Designing a minibinder for the thioesterase YigI

The target is the bacterial medium/long-chain acyl-CoA thioesterase YigI: MNEKAARESFERALQEHKPEFEQFFLAKLFGLSFSYGEDTCTIELESKDFMFNPQGTLHGGVISFILDVSMGHLCKRFLGAAITLELKTQFLRPVRTGTISCTSSFSKKGNNVIFLESKLYNEEGKLAAVATSTWYNIE

The starting binder is: SPPSKREQFEYIRANARSRADAYQIFRRFIYEPDLKGDDLVVSEDAMRRAFDILLERQGGGEIEALQ

Structure prediction before any mutation:
């Protein structure tokens, strides 16, 4: 593991974090960058080895976190704050160091219950993971 | 416009005779309408979790009073 890069990421997160969407500690620690389309949320980040499982690829828990965050931020941007009821992740390809892109979209917008999907792409633009989820609007 | 979370809670409280009855009212009138028009899989766990979220955020200790 590159400990210097890990320390720099941690120190930056400590200095920059706020208890807010896009700004919370884990978003800063993983260096998440957010952008929004017409009905989409896209997260970009650099996959670094401190995020890896013991086999040397991006940890499935980190992948699931990114997918979940993309869907939660989509809800916040267009509908309001929501809480995850269920999350299902399918891992299709390993992810190594490099630029990752993750885009979420709505499958169905209910008055209270929201159905979403999210897709995570590796640096080569290949689909590496997919998620579906169910959320409850709390606003 | 759709009822607020507070209005949803108050409707359940006014009409429920028990916690089990409160869940069935929530399921039928709040959760399941959002499933209509599609062949979506009904998840008992998701419905229970959504119900618990509503009660926790709106009701606090009133959940125990329905027993």
């Amino acid at each position: 593991m590159n400990e210097k890069a890990a320390r720099e990421s941690f120190e930056r997160a400590l200095q920059e974090h706020k208890p807010e969407f896009e700004q919370f500690f884990l978003a800063k620690l993983f260096g998440l960058s957010f952008s929004y389309g017409e009905d989409t949320c896209t997260i970009e980040l650099e996959s670094k080895d401190f995020m890896f499982n013991p086999q040397g690829t991006l940890h499935g828990g980190v992948i699931s976190f990114i997918l979940d965050v993309s869907m939660g931020h989509l809800c916040k941007r267009f509908l309001g704050a929501a809480i995850t009821l269920e999350l299902k992740t399918q891992f299709l390809r390993p992810v190594r160091t490099g630029t990752i892109s993750c885009t979420s979209s709505f499958s169905k917008k209910g008055n209270n219950v929201i159905f979403l999907e999210s897709k995570l792409y590796n640096e080569e633009g290949k689909l590496a993971a997919v998620a579906t989820s169910t959320w409850y609007n709390i606003e | 416009s759709p009822p607020s979370k507070r209005e949803q809670f108050e409707y359940i409280r006014a009409n429920a005779r028990s916690r089990a009855d409160a869940y069935q009212i929530f399921r039928r009138f709040i959760y399941e309408p959002d499933l209509k028009g599609d062949d979506l899989v009904v998840s008992e766990d998701a419905m229970r979790r959504a119900f618990d979220i509503l009660l926790e955020r709106q009701g606090g200790g009133e959940i125990e009073a329905l027993q």

Nothing here is measured in a lab: every structure and every effect on binding is a computed prediction.

1. Binder I30 rests on target N112, and binder Y31 on target L85 and V113. Would you keep I30Q+Y31F or drop it? Prediction: Drop it; modelled binding suffers greatly, so the starting design stays the baseline. The variant cannot be placed reliably on the target. Losing either a nonpolar side chain or the tyrosine hydroxyl could be responsible.

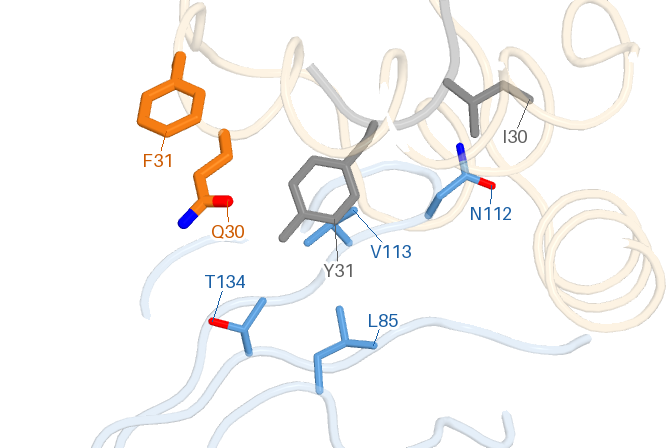
I30Q+Y31F is overlaid on the baseline pose, with old side chains gray, new ones orange and target L85, N112 and V113 blue. Each close-up shows one of several predicted models, with close polar atoms joined by dashes; the text follows the consensus of the predictions, so the two can differ.

2. Binder P2 touches target N111, while A50 in helix 3 sits against target L85 and Y136. If the baseline acquires P2L+A50V, which way does binding move? Prediction: Most likely far downward. No dependable complex emerges. Valine may crowd a space sized for alanine, or replacing proline may loosen the binder's N terminus.

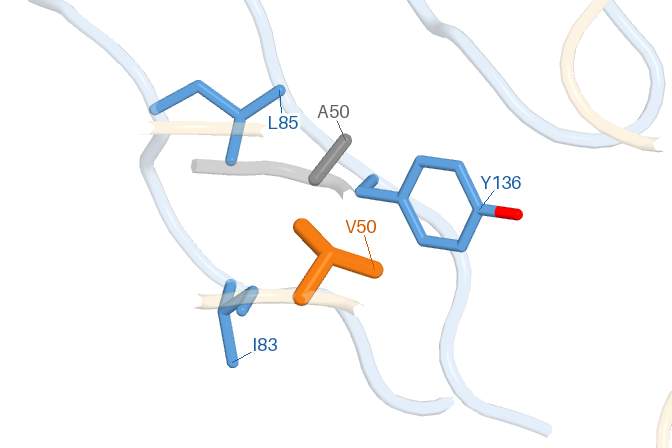
A50V is shown with target I83, L85 and Y136.

3. Binder K5, in helix 1, hydrogen-bonds to target N112 and the N137 backbone and touches I138; binder I30 also meets N112. Is K5R+I30D likely to harm binding? Prediction: Yes, probably severely. The new contacts are uncertain, but aspartate puts a charge where a nonpolar group lay, and arginine may not fit lysine's space.

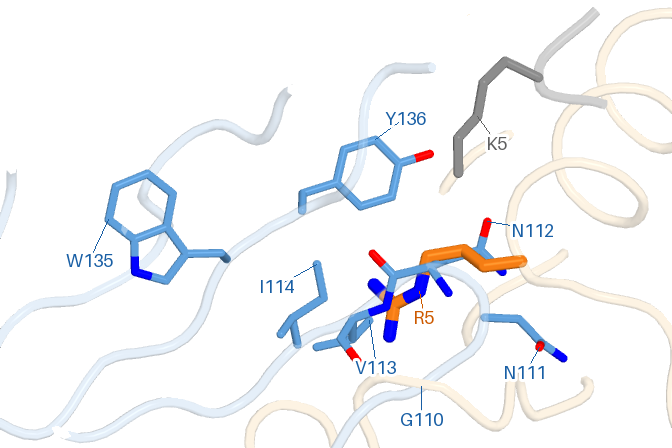
K5R is overlaid on the baseline pose near target N112 and Y136.

4. Binder D38 forms a salt bridge with target K108, and binder R49 lies on target L85 and hydrogen-bonds to the T84 backbone. What is the net effect of D38E+R49Y? Prediction: A large loss in computed binding, with no settled placement. A rigid ring may be unable to mimic arginine, or the longer acid may misalign the salt bridge.

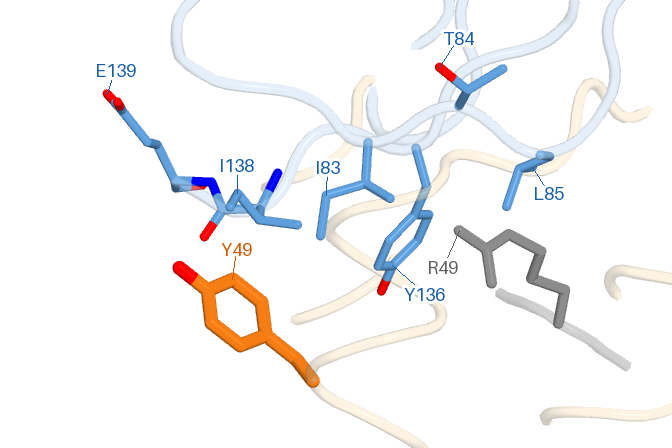
R49Y is overlaid on the baseline pose near target I83, T84 and L85.

5. Binder K5 and R57 both touch target I138, and the lysine also bonds to target N112 and N137. Suppose K5D+R57Q is present: is this a poorer binder? Prediction: Yes, a much poorer one is expected. The docking is too uncertain to read, though aspartate is probably too short for lysine's hydrogen bonds and normally cannot donate them.

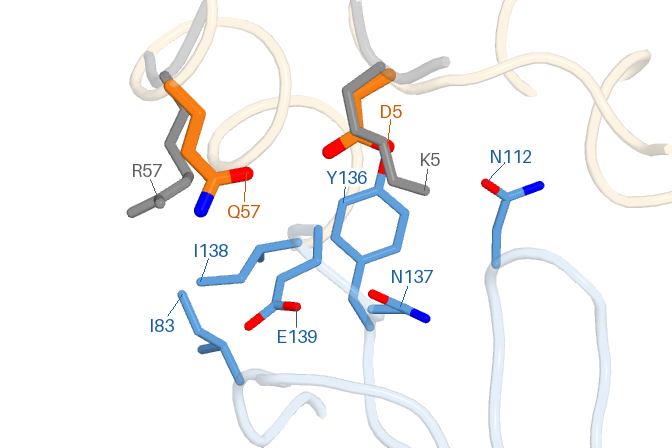
K5D+R57Q is overlaid on the baseline pose near target N112, N137 and I138.

6. Binder K5 and I30 converge on target N112. Would you keep K5L+I30S? Prediction: Drop it; modelled binding falls sharply. The binder finds no convincing position. Leucine's side chain cannot hydrogen-bond and serine offers little packing surface, so both contacts with that asparagine may weaken.

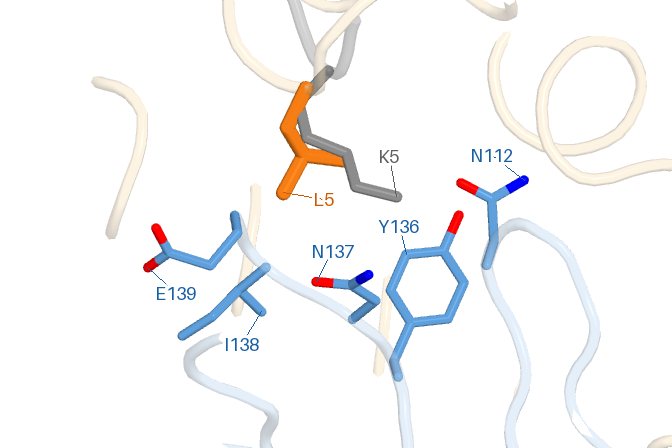
K5L is shown with target N112, N137 and I138.

7. Binder loop residue L40 leans on target F115, and binder A50 on target L85 and Y136. Which way does L40W+A50Q move binding? Prediction: Most likely downward. There is no trustworthy complex to inspect, but both substitutions add bulk and either could overfill its site.

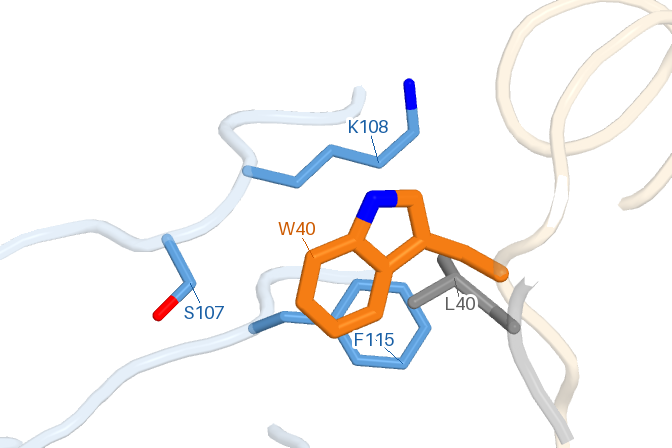
L40W is shown with target S107, K108 and F115.

8. Binder K5 reaches target N112, N137 and I138, while L54 in helix 3 only grazes target Y136. Is K5Q+L54F likely to be harmful? Prediction: No, likely beneficial, and it becomes the baseline. Q5 keeps lysine's hydrogen bonds and adds one to Y136, against which both new residues pack. Binder I30 and V42 gain contacts with target V113 and F115 respectively, while binder Y31 leaves target L85 and V113. Better coverage of Y136 plausibly explains the gain, though neither substitution can be credited alone.

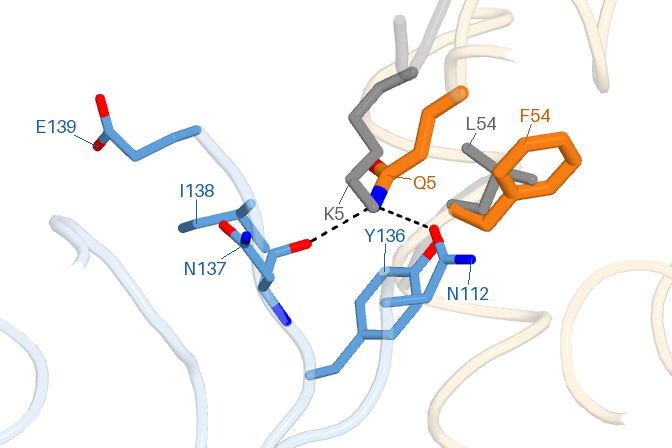
K5Q+L54F is shown with target N112, Y136 and N137.

9. Binder D34 nestles against target G110 and N111, hydrogen-bonding to K108 and the backbone from N111 to V113. Binder L40 now touches target K108 and F115. What is the net effect of D34E+L40F? Prediction: A gain in computed binding, so both are carried forward. E34 keeps those bonds and adds one to the target N112 side chain, while F40 extends to target S107. The extra reach of either may help.

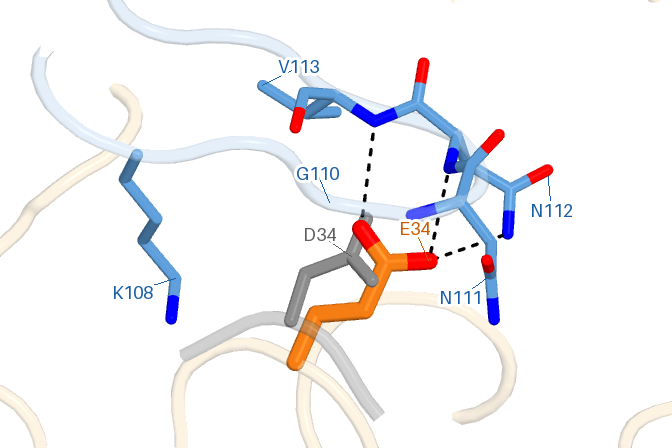
D34E is shown with target K108 and G110 through V113.

10. Binder I30, in helix 2, covers target N112 and V113, and binder R49 lies on target L85. Suppose I30Y+R49K is present: is the binder poorer? Prediction: Yes, modelled binding is far weaker. Both retain their packing, and they add hydrogen bonds to target Y136 and the T84 backbone respectively. However, binder F26 loses Y136, suggesting that new bonds may not repay disturbed packing.

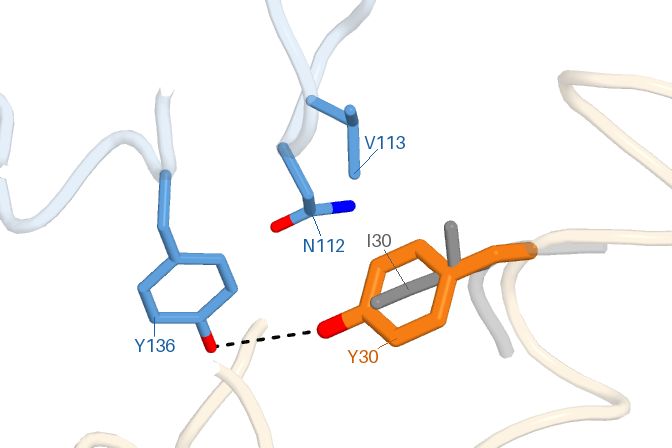
I30Y is shown with target N112, V113 and Y136.

11. Binder Q8 hydrogen-bonds to target N112, and binder F54 presses on target Y136. Would you keep Q8N+F54V? Prediction: Drop it; expected binding suffers badly. No reliable arrangement appears. Both side chains are shorter, so either may fail to reach its partner.

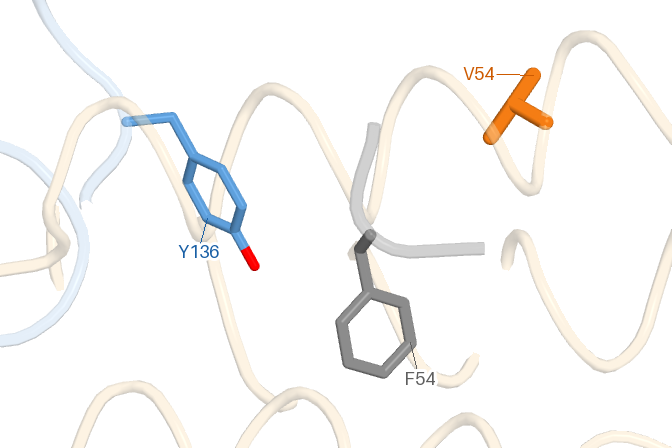
F54V is overlaid on the baseline pose near target Y136.

12. Binder D38 pairs with the charge of target K108, while G61 in helix 4 has no lasting target contact. Where does D38S+G61E take binding? Prediction: Most likely upward, and this variant is the new baseline. The salt bridge disappears and neither new residue steadily touches the target, so the contacts do not explain the gain.

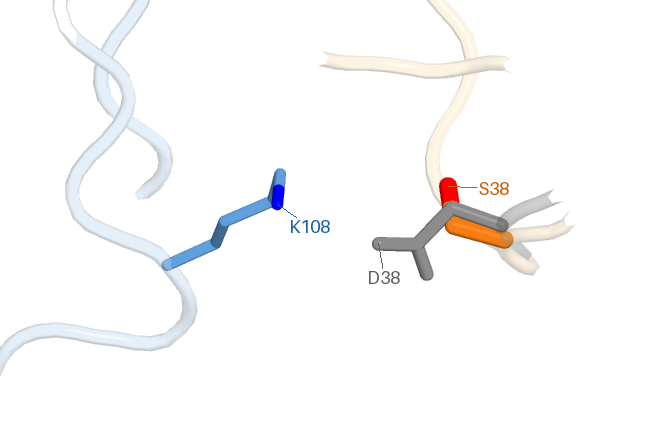
D38S is shown with target K108.

13. Binder F29 just brushes target N112, and binder F54 rests on target Y136. Is F29S+F54W likely to harm binding? Prediction: Yes, probably greatly. W54 still meets Y136, but S29 has no stable target partner, and binder Q8 and I30 lose target N112 and V113 respectively. The larger ring or the missing one may shift the helices.

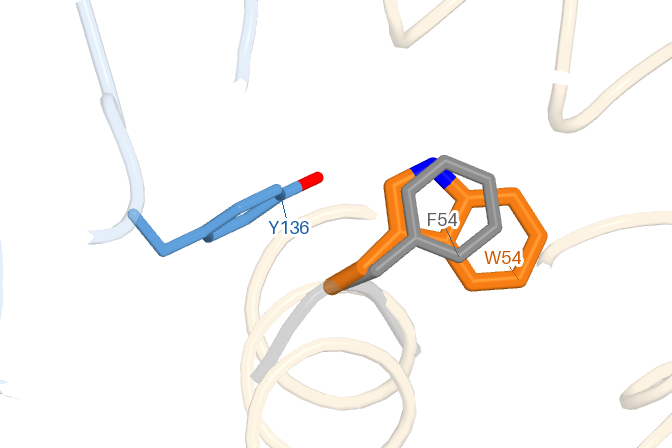
F54W is shown with target Y136.

14. Binder F40 spans target S107, K108 and F115, while binder R57 touches target I138 and hydrogen-bonds to its backbone. What is the net effect of F40V+R57Y? Prediction: A loss in modelled binding. V40 misses S107, and Y57 gains target I83 but gives up the backbone bond. Binder Q8 and E34 also lose bonds to target N112 and K108 respectively, suggesting a generally looser fit.

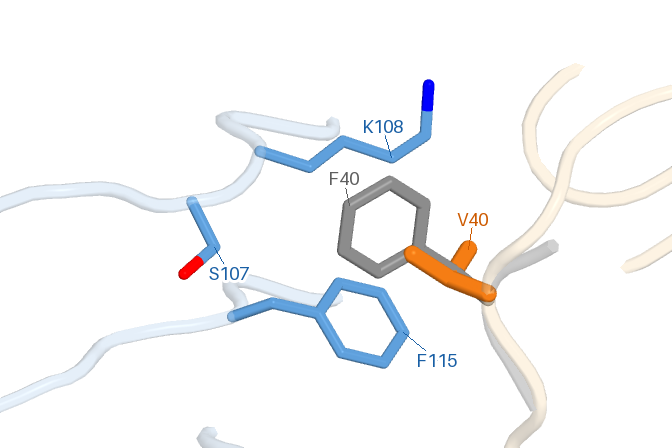
F40V is shown with target S107, K108 and F115.

15. Binder Q8 and E34 both hydrogen-bond to target N112, and E34 also grips the surrounding backbone. With Q8M+E34D, is the binder poorer? Prediction: No, expected binding is about the same, and the baseline stands. Both bonds to the N112 side chain vanish, but D34 preserves those to the target backbone, which may matter more.

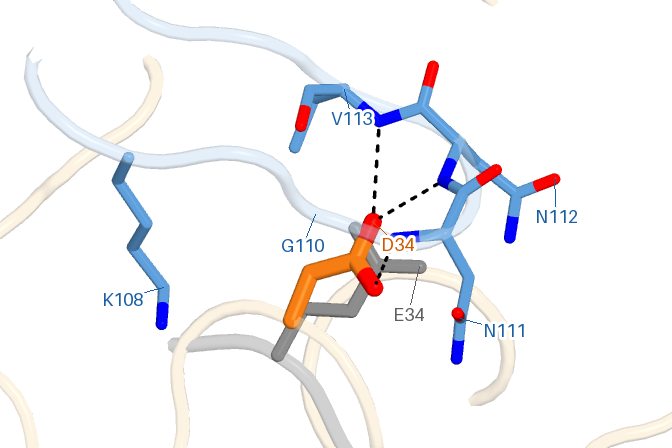
E34D is shown with target K108 and G110 through V113.

16. Binder I30 contacts target N112 and V113, and binder F54 contacts target Y136. Would you keep I30R+F54A? Prediction: Drop it; computed binding falls steeply. The complex is too uncertain to interpret, but adding a charge at one packing site or removing the ring at the other could be costly.

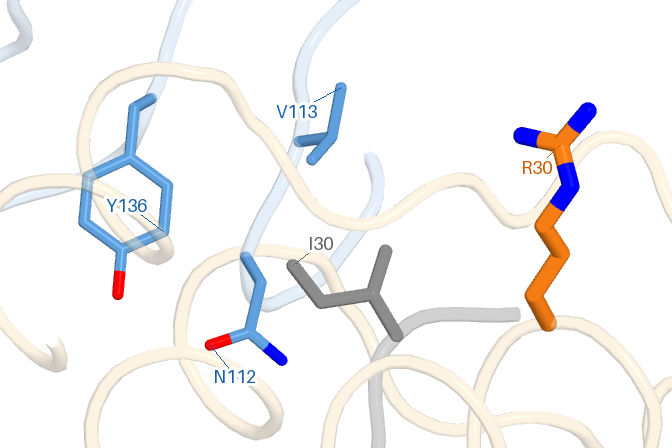
I30R is overlaid on the baseline pose near target N112, V113 and Y136.

17. Binder P2 now only skims target N111, while binder E34 bonds to the target backbone from N111 to V113. Which way does P2L+E34Q move binding? Prediction: Most likely far downward. L2 settles against N111, but Q34 loses the N111 backbone bond and target G110, and binder F26 leaves target Y136. A carboxylate may suit these backbone NH groups better than an amide, although P2L, also present in variant 2, could be responsible.

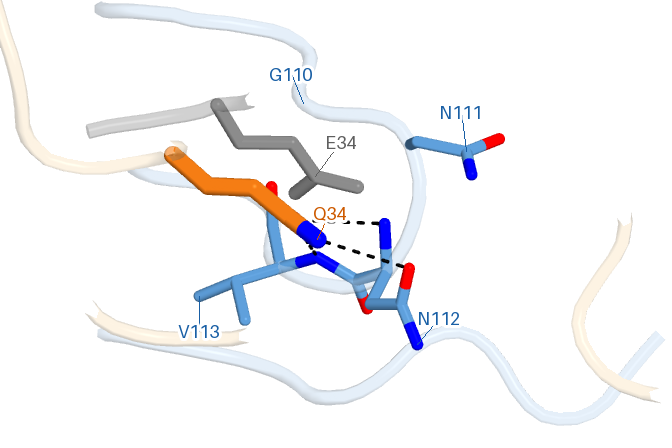
E34Q is shown with target G110 through V113.

18. Binder Q5 hydrogen-bonds to target N112, Y136 and N137, and binder A46 sits on target L85 and E86. Is Q5T+A46I likely to be harmful? Prediction: Yes, likely very harmful. T5 bonds only to the target E139 backbone. I46 keeps alanine's partners, but binder S43 and R49 lose E86 and L85 respectively. Threonine may be too short, and isoleucine may push helix 3 away.

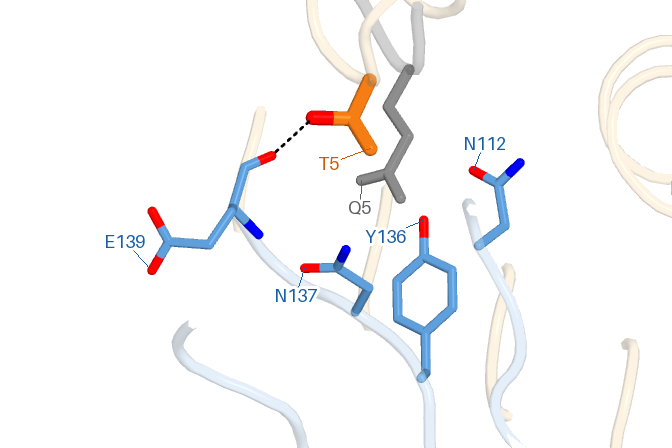
Q5T is shown with target N112, Y136, N137 and E139.

The best design overall carries K5Q+D34E+D38S+L40F+L54F+G61E and is predicted to bind far better than the start: SPPSQREQFEYIRANARSRADAYQIFRRFIYEPELKGSDFVVSEDAMRRAFDIFLERQGGEEIEALQ

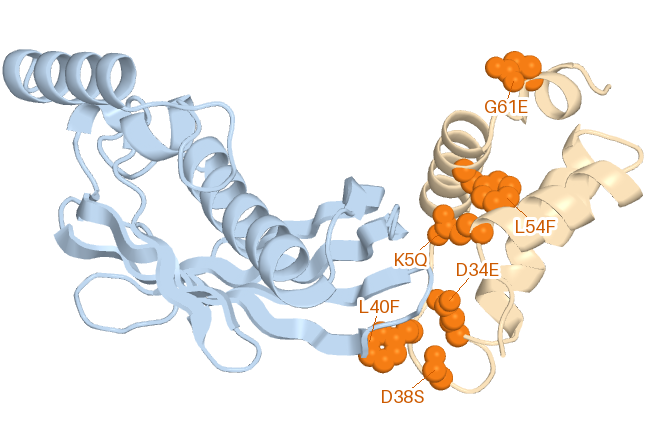
The final complex shows the target in pale blue, the binder in pale orange and the changed side chains as orange spheres.

The predictions favor a binder that surrounds target Y136 and holds the target's G110 to V113 stretch. On the binder, that means glutamine at 5 for hydrogen bonds, phenylalanine at 26 and 54 and isoleucine at 30 for packing, and an acid at 34. They also favor nonpolar L35, F40 and V42 over target F115, alanine at 46 and 50 against target L85, and arginine at 57 beside target I138. The salt bridge from binder position 38 and the hydrogen bond from position 8 appear dispensable.

Because substitutions come in pairs, each preference is an inference. With that caution, the predictions argue against replacing binder I30, enlarging A46 or A50, resizing F54, shrinking F40, neutralizing position 34, or putting a short or nonpolar side chain at position 5.